Nanobody design against a bacterial N-acetyltransferase family protein

An arginine on one of the target's strands stood out at this site, a positive charge among aromatic and aliphatic side chains. The target was a bacterial N-acetyltransferase family protein, possibly a single domain of it, and the binder was a 116-residue nanobody. All structures and binding outcomes here were predicted by computer rather than measured.

Target sequence: MKRSIELKSLGAEHQGEVMNILNYYVENSFAAYPEKKLPDAFYGNLLEMTKGYPAYVVKIDGKVIGFSFLRAYNPVAFNESAEITCFIDKDYSGKGIGKIILNKIEESGKNKGICNILASISSQNASSLKFYEKNGFVECGRFPEIGKKFGKKVDVVYMIKKINHISNN

Starting nanobody: EVQLVESGGGLVQAGGSLRLSCAASGSTSFIKFMGWYRQAPGKQRVVVASIDIGGIAFYSNSVKGRFTISRDNAKNTVYLQMNSLKPEDTAVYYCWLRKPQILQYWGQGTQVTVSS

In silico complex, binder last:
Amino acid sequence: MKRSIELKSLGAEHQGEVMNILNYYVENSFAAYPEKKLPDAFYGNLLEMTKGYPAYVVKIDGKVIGFSFLRAYNPVAFNESAEITCFIDKDYSGKGIGKIILNKIEESGKNKGICNILASISSQNASSLKFYEKNGFVECGRFPEIGKKFGKKVDVVYMIKKINHISNN
Amino acid sequence: EVQLVESGGGLVQAGGSLRLSCAASGSTSFIKFMGWYRQAPGKQRVVVASIDIGGIAFYSNSVKGRFTISRDNAKNTVYLQMNSLKPEDTAVYYCWLRKPQILQYWGQGTQVTVSS
Repeated sequence: MKRSIELKSLGAEHQGEVMNILNYYVENSFAAYPEKKLPDAFYGNLLEMTKGYPAYVVKIDGKVIGFSFLRAYNPVAFNESAEITCFIDKDYSGKGIGKIILNKIEESGKNKGICNILASISSQNASSLKFYEKNGFVECGRFPEIGKKFGKKVDVVYMIKKINHISNN
Repeated sequence: EVQLVESGGGLVQAGGSLRLSCAASGSTSFIKFMGWYRQAPGKQRVVVASIDIGGIAFYSNSVKGRFTISRDNAKNTVYLQMNSLKPEDTAVYYCWLRKPQILQYWGQGTQVTVSS
């Protein structure tokens, strides 16, 4: 059977699959900032923070294998700038799926008037830094040694991509 | 995990002042914003003010000029000084904290009631 790749809006029905993907990275990597797994009820916060923004799961053969969304960069101001989160199931990483969902996020963000996408990346997460660099993001700021995970100090690296071209600027 | 504890709510007459505080404890690394939201009866929770790690404050139009947010990074505490209070400021005020990516946390809320 041919595998099907589907992008669906992030919804309440995706709680278990999304939290399983997220918590793997929480406990086993620098791709997420918490050290200890988050309770399933945390998913309600994800739905709330993405309200009004592009938010998708990627499915292969009916199984959720990744998710990505935008949210407000600043809760009060600068509403043309958004922050991206993207996680792909570890067994499906390195297969171009991150680019597929990123392209969808960017297309939808552009249609909603988003001009800048920011990614915040741990300095210990080299693969994510490379992924965003290959996809047109550039480093725009760095908070040195602002946090710690697994006993190691980490910087928070910000990368930016401009996705909307306003001709007079 | 992060725990947020609010204090300073109460009943006050219009024109009066209150000062809210909120202390964060637990995993307080990577804090990007702290701030306050409020929810009036029957309404959705809306942002009031936020302050970033560098101390730059942002205010909704409805409170600008009357409210002042500040933070003490050493204590991981945020304050909201509310002056010239109006009956429409009556709400449950929630302390709020945001880290990069996915994490945000809410306090249990503190009631502010402004009588006319």

Numbering runs sequentially along each chain, without an antibody scheme. That arginine, the target's Arg71, lay against the nanobody's CDR3 loop. A script chose the swaps, all in the nanobody, and each variant was compared with the baseline, the best design up to that point.

Variant 1. The CDR2 swap p.Phe58Leu left predicted binding about the same. Phenylalanine had rested against the target loop residues Asn74, Val76, Ala77 and Phe78, whereas leucine reached only Val76. Elsewhere, the binder's Arg45 gained a salt bridge to the target's Glu48. The ring's wider coverage seemed dispensable, but the baseline stayed.

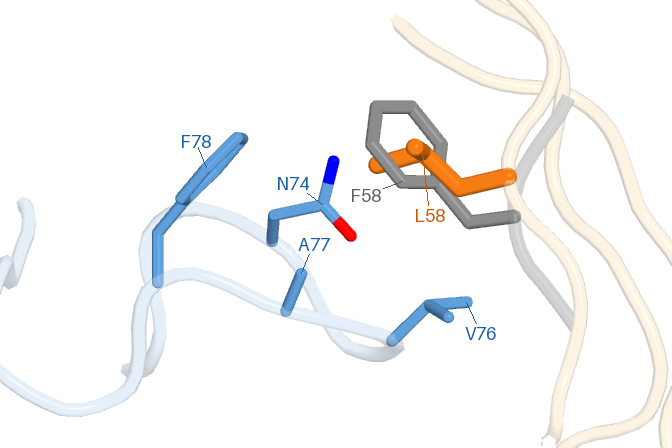
p.Phe58Leu beside target Asn74, Val76, Ala77 and Phe78, with the old side chain gray, the new one orange and target residues blue. These views use one predicted model apiece and draw its polar contacts as dashes; a bond that most other predictions lack is treated as absent in the text.

Variant 2. With p.Ile53Val, also in CDR2, the design was about as likely to bind, by the model. Isoleucine had only grazed the target's Ile146, and the shorter valine made no lasting contact, so there was probably little to lose. The swap was not kept.

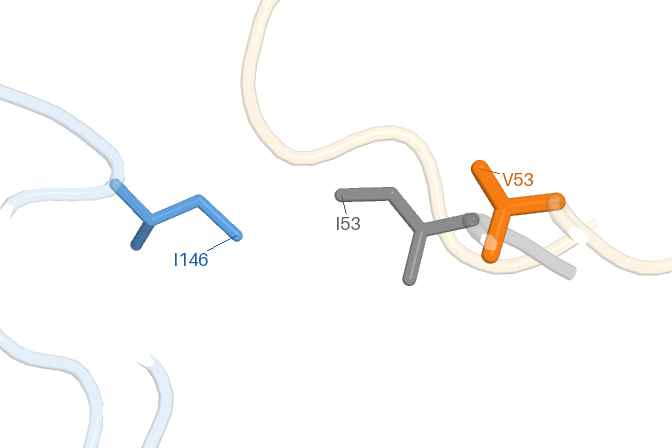
p.Ile53Val near target Ile146.

Variant 3. The CDR3 swap p.Lys99Gly was predicted to strengthen binding. Lysine and glycine both hydrogen-bonded to the target's Arg71 through their backbone. The binder's Gln101 gained a backbone bond to target Glu83, while its Ile102 and Leu103 lost some packing. Glycine may have let the loop settle differently, or helped by removing a positive charge near Arg71. This became the baseline.

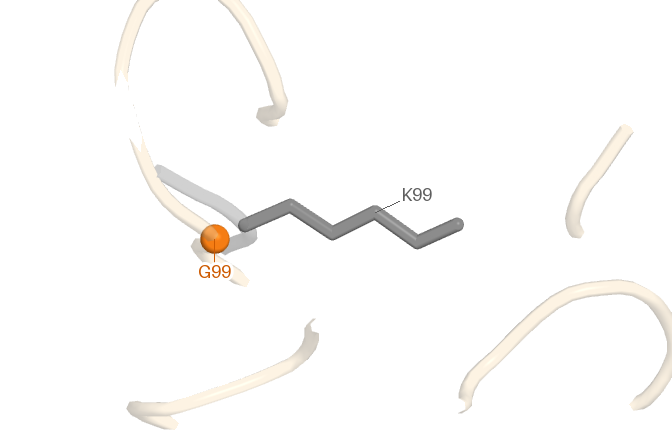
p.Lys99Gly, with no target residue close enough to be drawn.

Variant 4. Combining p.Ile53Trp in CDR2 with p.Pro100Arg and p.Leu103Phe in CDR3 made predicted binding far weaker. The original residues had lain near or against the target's Ile146, Tyr33 and Pro34, respectively. The model could not place the variant reliably, leaving no new contacts to interpret. Crowding from the larger side chains or loss of proline's rigidity were possible causes.

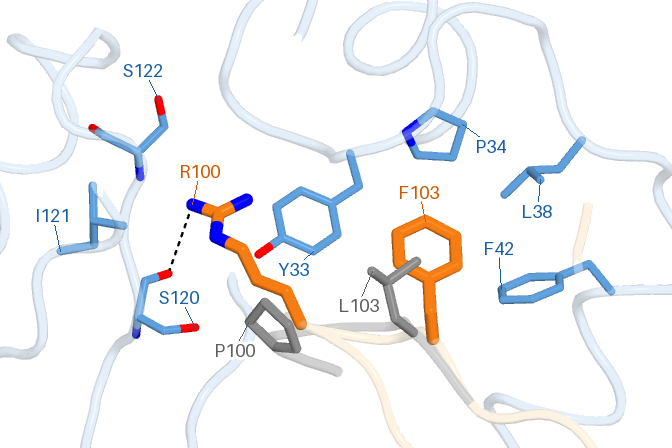
p.Pro100Arg and p.Leu103Phe with target Tyr33, Pro34, Leu38, Phe42 and Ser120.

Variant 5. The adjacent CDR3 swaps p.Gln101Phe, p.Ile102Leu and p.Leu103Asp gave a design that was inferior by the score. Phe101 packed more widely than glutamine, but lost hydrogen bonds to the target's Ala31, Glu83 and Ser120. Leu102 shifted from target Leu22 and Pro34 toward Phe69 and Arg71, and Asp103 gave up leucine's contact with Pro34. The added packing may not have repaid the lost bonds, and aspartate plausibly suited a nonpolar neighbor poorly.

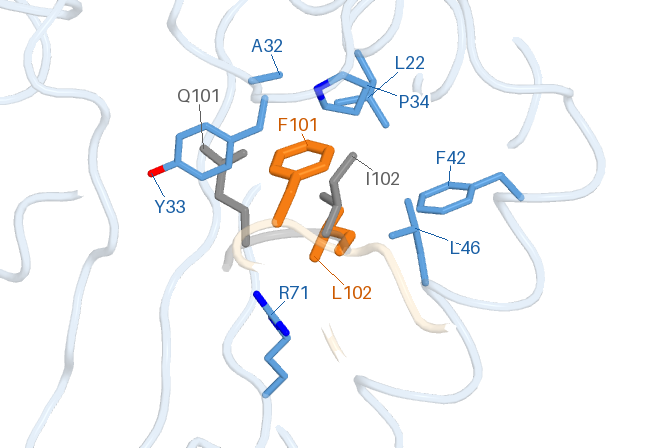
p.Gln101Phe and p.Ile102Leu among target Leu22, Tyr33, Pro34, Phe42, Leu46 and Arg71.

Variant 6. With p.Ser29Asp in CDR1, p.Ala57Gly in CDR2 and p.Ile102Val in CDR3, the nanobody was more likely to bind, by the model. Asp29 settled against the target's Gly147, which serine had only brushed, while position 57 stayed clear of the target. Val102 kept target Leu22 and Leu46 but traded Pro34 and Phe42 for Phe69. The binder's Ser50 and Gln104 gained hydrogen bonds to target Asn74 and Asn45, respectively. The smaller valine may have seated CDR3 better, though no swap was tested alone. All three entered the baseline.

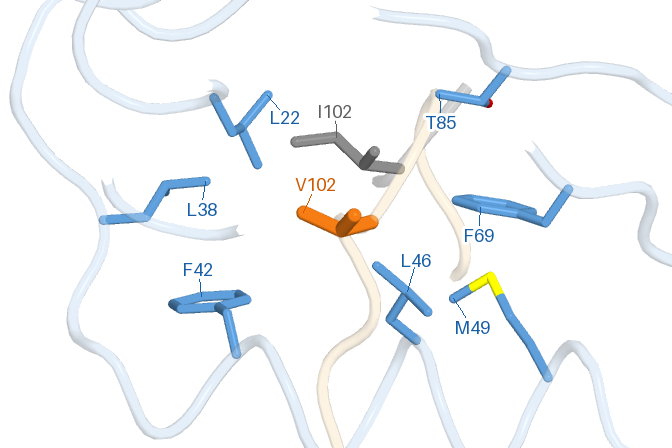
p.Ile102Val with target Leu22, Phe42, Leu46 and Phe69.

Variant 7. Together, p.Phe30Asp and p.Phe33Ser in CDR1 and p.Gln104Ser in CDR3 were predicted to weaken binding greatly. Phe30 had nestled among the target's Tyr33, Ile146, Gly147, Val154 and Val156, and Phe33 against its Tyr73 and Asn74. Neither polar replacement held a contact. Ser104 preserved glutamine's contacts with target Asn45 and Met49, so the missing rings were the likelier cause.

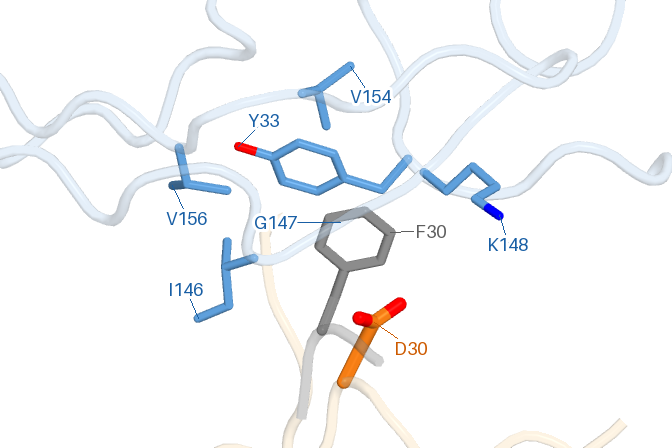
p.Phe30Asp facing target Tyr33, Ile146, Gly147, Val154 and Val156.

Variant 8. Predicted binding was stronger with p.Lys32Ile in CDR1 plus p.Arg98Lys and p.Tyr105Met in CDR3. Lys32 had formed a salt bridge with the target's Glu83 and a hydrogen bond with Tyr158, but sat near the like-charged Arg71. Isoleucine packed against target Phe143 instead. Lys98, still beside Arg71 as arginine had been, took over the Glu83 bridge and lay against target Tyr73. Met105 only skimmed target Asn45, where tyrosine had touched Phe42. Keeping the bridge with less positive charge around Arg71 was a plausible explanation. The set was carried forward.

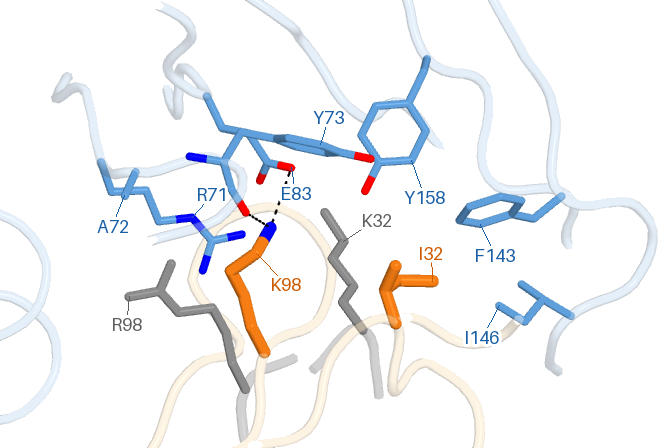
p.Arg98Lys and p.Lys32Ile around target Arg71, Tyr73, Glu83, Phe143 and Tyr158.

Variant 9. Restoring starting residues through p.Ile32Lys, p.Lys98Arg and p.Val102Ile made the design far inferior by the score. Lys32 left the target's Phe143 and reclaimed Glu83, Arg98 lacked lysine's salt bridge, and both charges sat near Arg71. Ile102 added contact with target Pro34, but the binder's Leu103 and Gln104 lost hydrogen bonds to Arg71. This fitted the idea of charge crowding without isolating it.

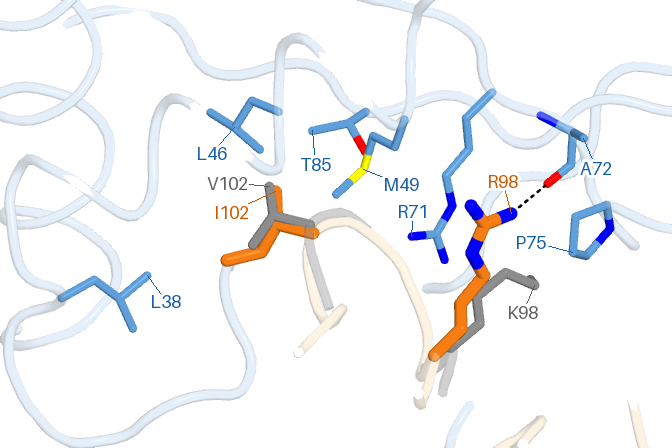
p.Val102Ile and p.Lys98Arg with target Leu46, Met49, Arg71 and Ala72.

Variant 10. The CDR1 swap p.Phe33Tyr, with p.Ser50Ala and p.Phe58Thr in CDR2, left the nanobody less likely to bind, by the model. Tyr33 sat more loosely than phenylalanine against the target's Tyr73 and Asn74. Ala50 lacked the hydroxyl that had bonded to Asn74, and Thr58 kept target Val76 but lost Ala77 and Phe78. All three loosened the hold on one target loop, and the costs may have added up.

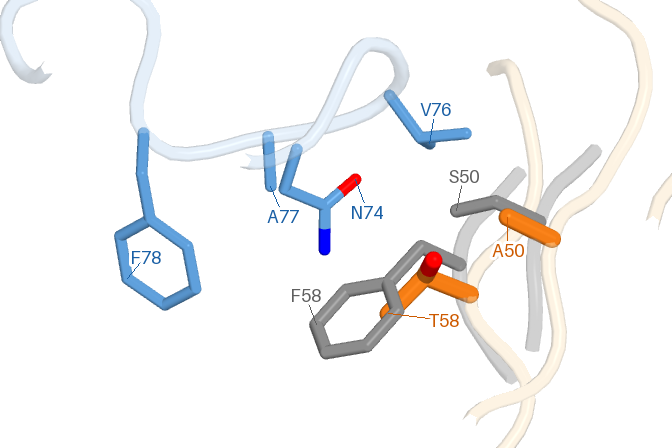
p.Phe58Thr and p.Ser50Ala along target Asn74, Val76, Ala77 and Phe78.

Variant 11. Predicted binding became much weaker after p.Phe33Leu, p.Tyr59Trp in CDR2 and p.Pro100Ser. Leu33 kept the target's Asn74 but lost Tyr73, and position 59 remained at the fringe of target Val76. Ser100 still touched target Tyr33, exchanging proline's contact with Val156 for a hydrogen bond to Ser120. The binder's Gln101 and Gln104 each lost a hydrogen bond, suggesting that proline had helped hold CDR3 in shape.

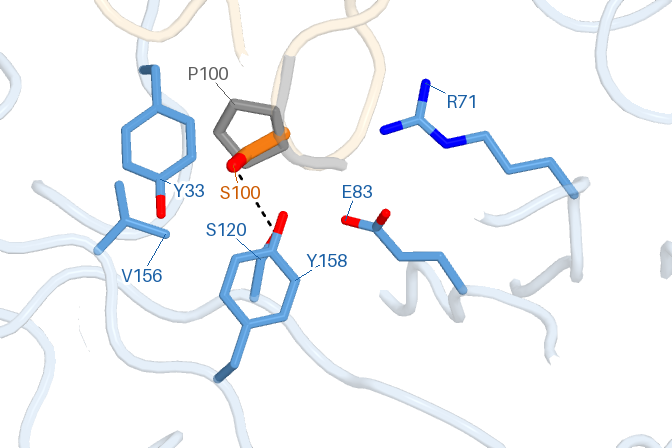
p.Pro100Ser with target Tyr33, Ser120 and Val156.

Variant 12. The combination of p.Phe33Tyr, p.Ser50Asn and p.Phe58Leu was about level by the score. Tyr33 replaced ring packing with a hydrogen bond to the target's Tyr73, Asn50 preserved serine's bond to Asn74, and Leu58 held target Val76 and Phe78 but not Ala77. Since variant 10 also carried Tyr33, its decline more likely involved Ala50 or Thr58. The baseline was unchanged.

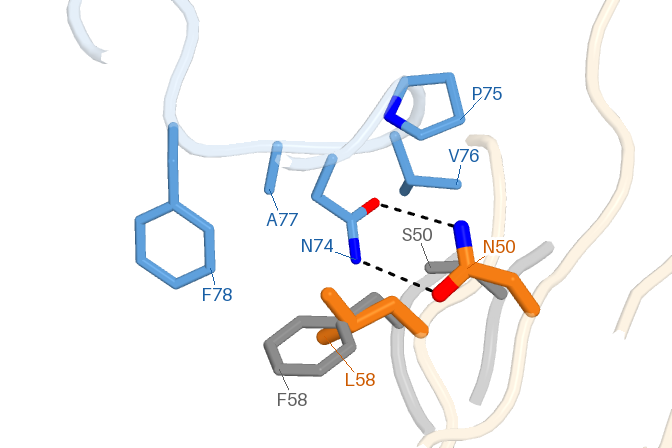
p.Phe58Leu and p.Ser50Asn beside target Asn74, Val76 and Phe78.

Variant 13. A set comprising p.Ile32Leu, p.Phe58Leu and p.Val102Thr was predicted to weaken binding. Leu32 reached the target's Ile146 and Tyr158 as well as Phe143, Leu58 retained only Val76, and the binder's Phe33 lost target Asn74. Thr102 touched the same target residues as valine: Leu22, Phe42 and Leu46. Leu58 had been tolerated before, so a hydroxyl in this oily patch was a reasonable suspect, though the contacts did not settle it.

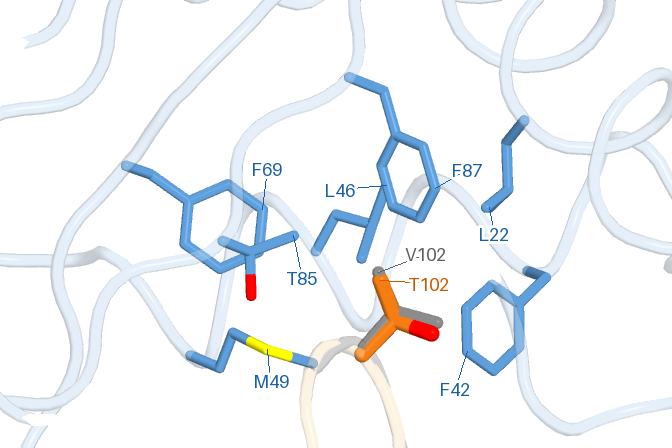
p.Val102Thr against target Leu22, Phe42 and Leu46.

Variant 14. With p.Phe30Ser, p.Ser50His and p.Met105Gly, the design was far less likely to bind, by the model. Ser30 only brushed the hydrophobic patch that phenylalanine had filled, losing target Val154 and Val156 entirely. His50 kept the bond to target Asn74 and added packing along that loop, while Gly105 gave up only a marginal contact. As in variant 7, losing Phe30 was the leading explanation.

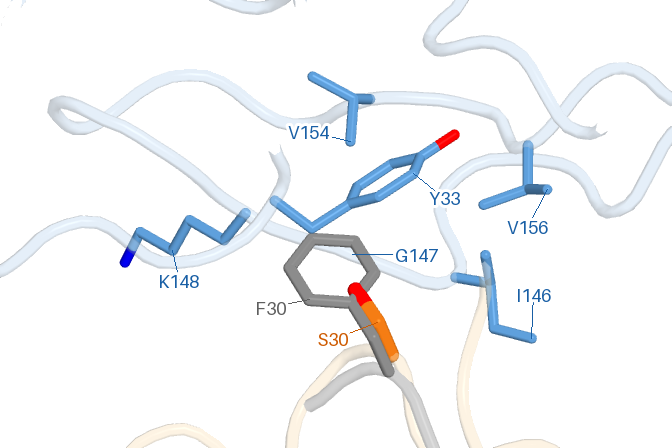
p.Phe30Ser with target Tyr33, Ile146, Gly147, Val154 and Val156.

Variant 15. The CDR3 swaps p.Gly99Lys, p.Gln104Gly and p.Met105Tyr made predicted binding much weaker. Lys99 kept the backbone bond to the target's Arg71 but undid the swap favored in variant 3. Gly104 lost glutamine's packing on target Met49 and its bond to Arg71, making a backbone bond to Asn45 instead. Tyr105 regained target Phe42, while the binder's Arg45 lost its bridge to Glu48. The returning lysine and missing glutamine may both have contributed.

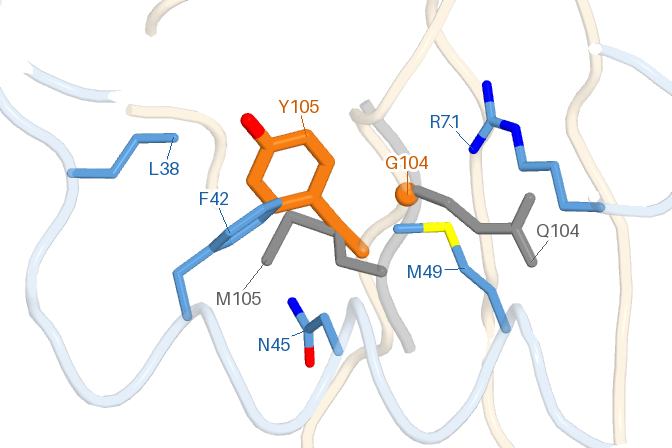
p.Gln104Gly and p.Met105Tyr near target Phe42, Asn45, Met49 and Arg71.

The best design overall was variant 8, which carried p.Ser29Asp, p.Lys32Ile, p.Ala57Gly, p.Arg98Lys, p.Lys99Gly, p.Ile102Val and p.Tyr105Met. It was far superior to the starting nanobody by the score, and its interface was modelled with confidence.

Final nanobody: EVQLVESGGGLVQAGGSLRLSCAASGSTDFIIFMGWYRQAPGKQRVVVASIDIGGIGFYSNSVKGRFTISRDNAKNTVYLQMNSLKPEDTAVYYCWLKGPQVLQMWGQGTQVTVSS

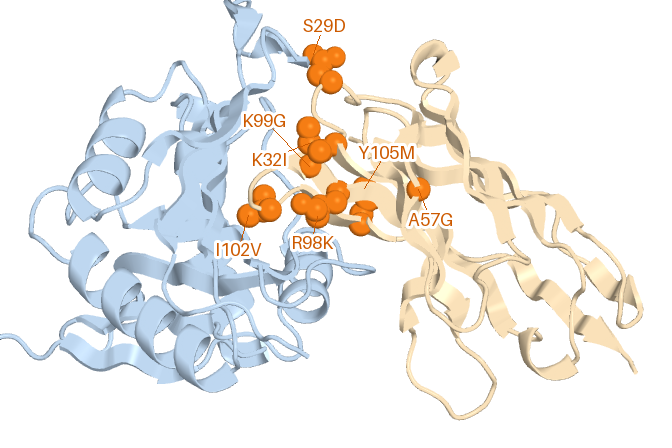
The final complex, with the target pale blue, the binder pale orange and side chains that differ from the start as orange spheres.

Around the target's Arg71, the predictions favored hydrogen bonds from CDR3 with little positive charge nearby: glycine at binder position 99, lysine at 98 to pair with target Glu83, and isoleucine at 32 against target Phe143. Of these, only the glycine was tested alone. They also favored keeping the binder's Pro100 for loop shape, and Gln101 and Gln104 for hydrogen bonding.

On the nonpolar surfaces, the predictions favored the binder's Phe30 against target Tyr33, Ile146, Val154 and Val156, Val102 against Leu22, Phe42 and Leu46, and Leu103 against Pro34. The target loop from Tyr73 to Phe78 appeared to suit an aromatic ring at binder position 33, a hydrogen-bonding side chain at 50, and phenylalanine or leucine at 58. The changes to avoid, all inferred from combined swaps, were polar residues at 30, 102 or 103, loss of the ring at 33 or the proline at 100, and additional positive charge beside the target's Arg71.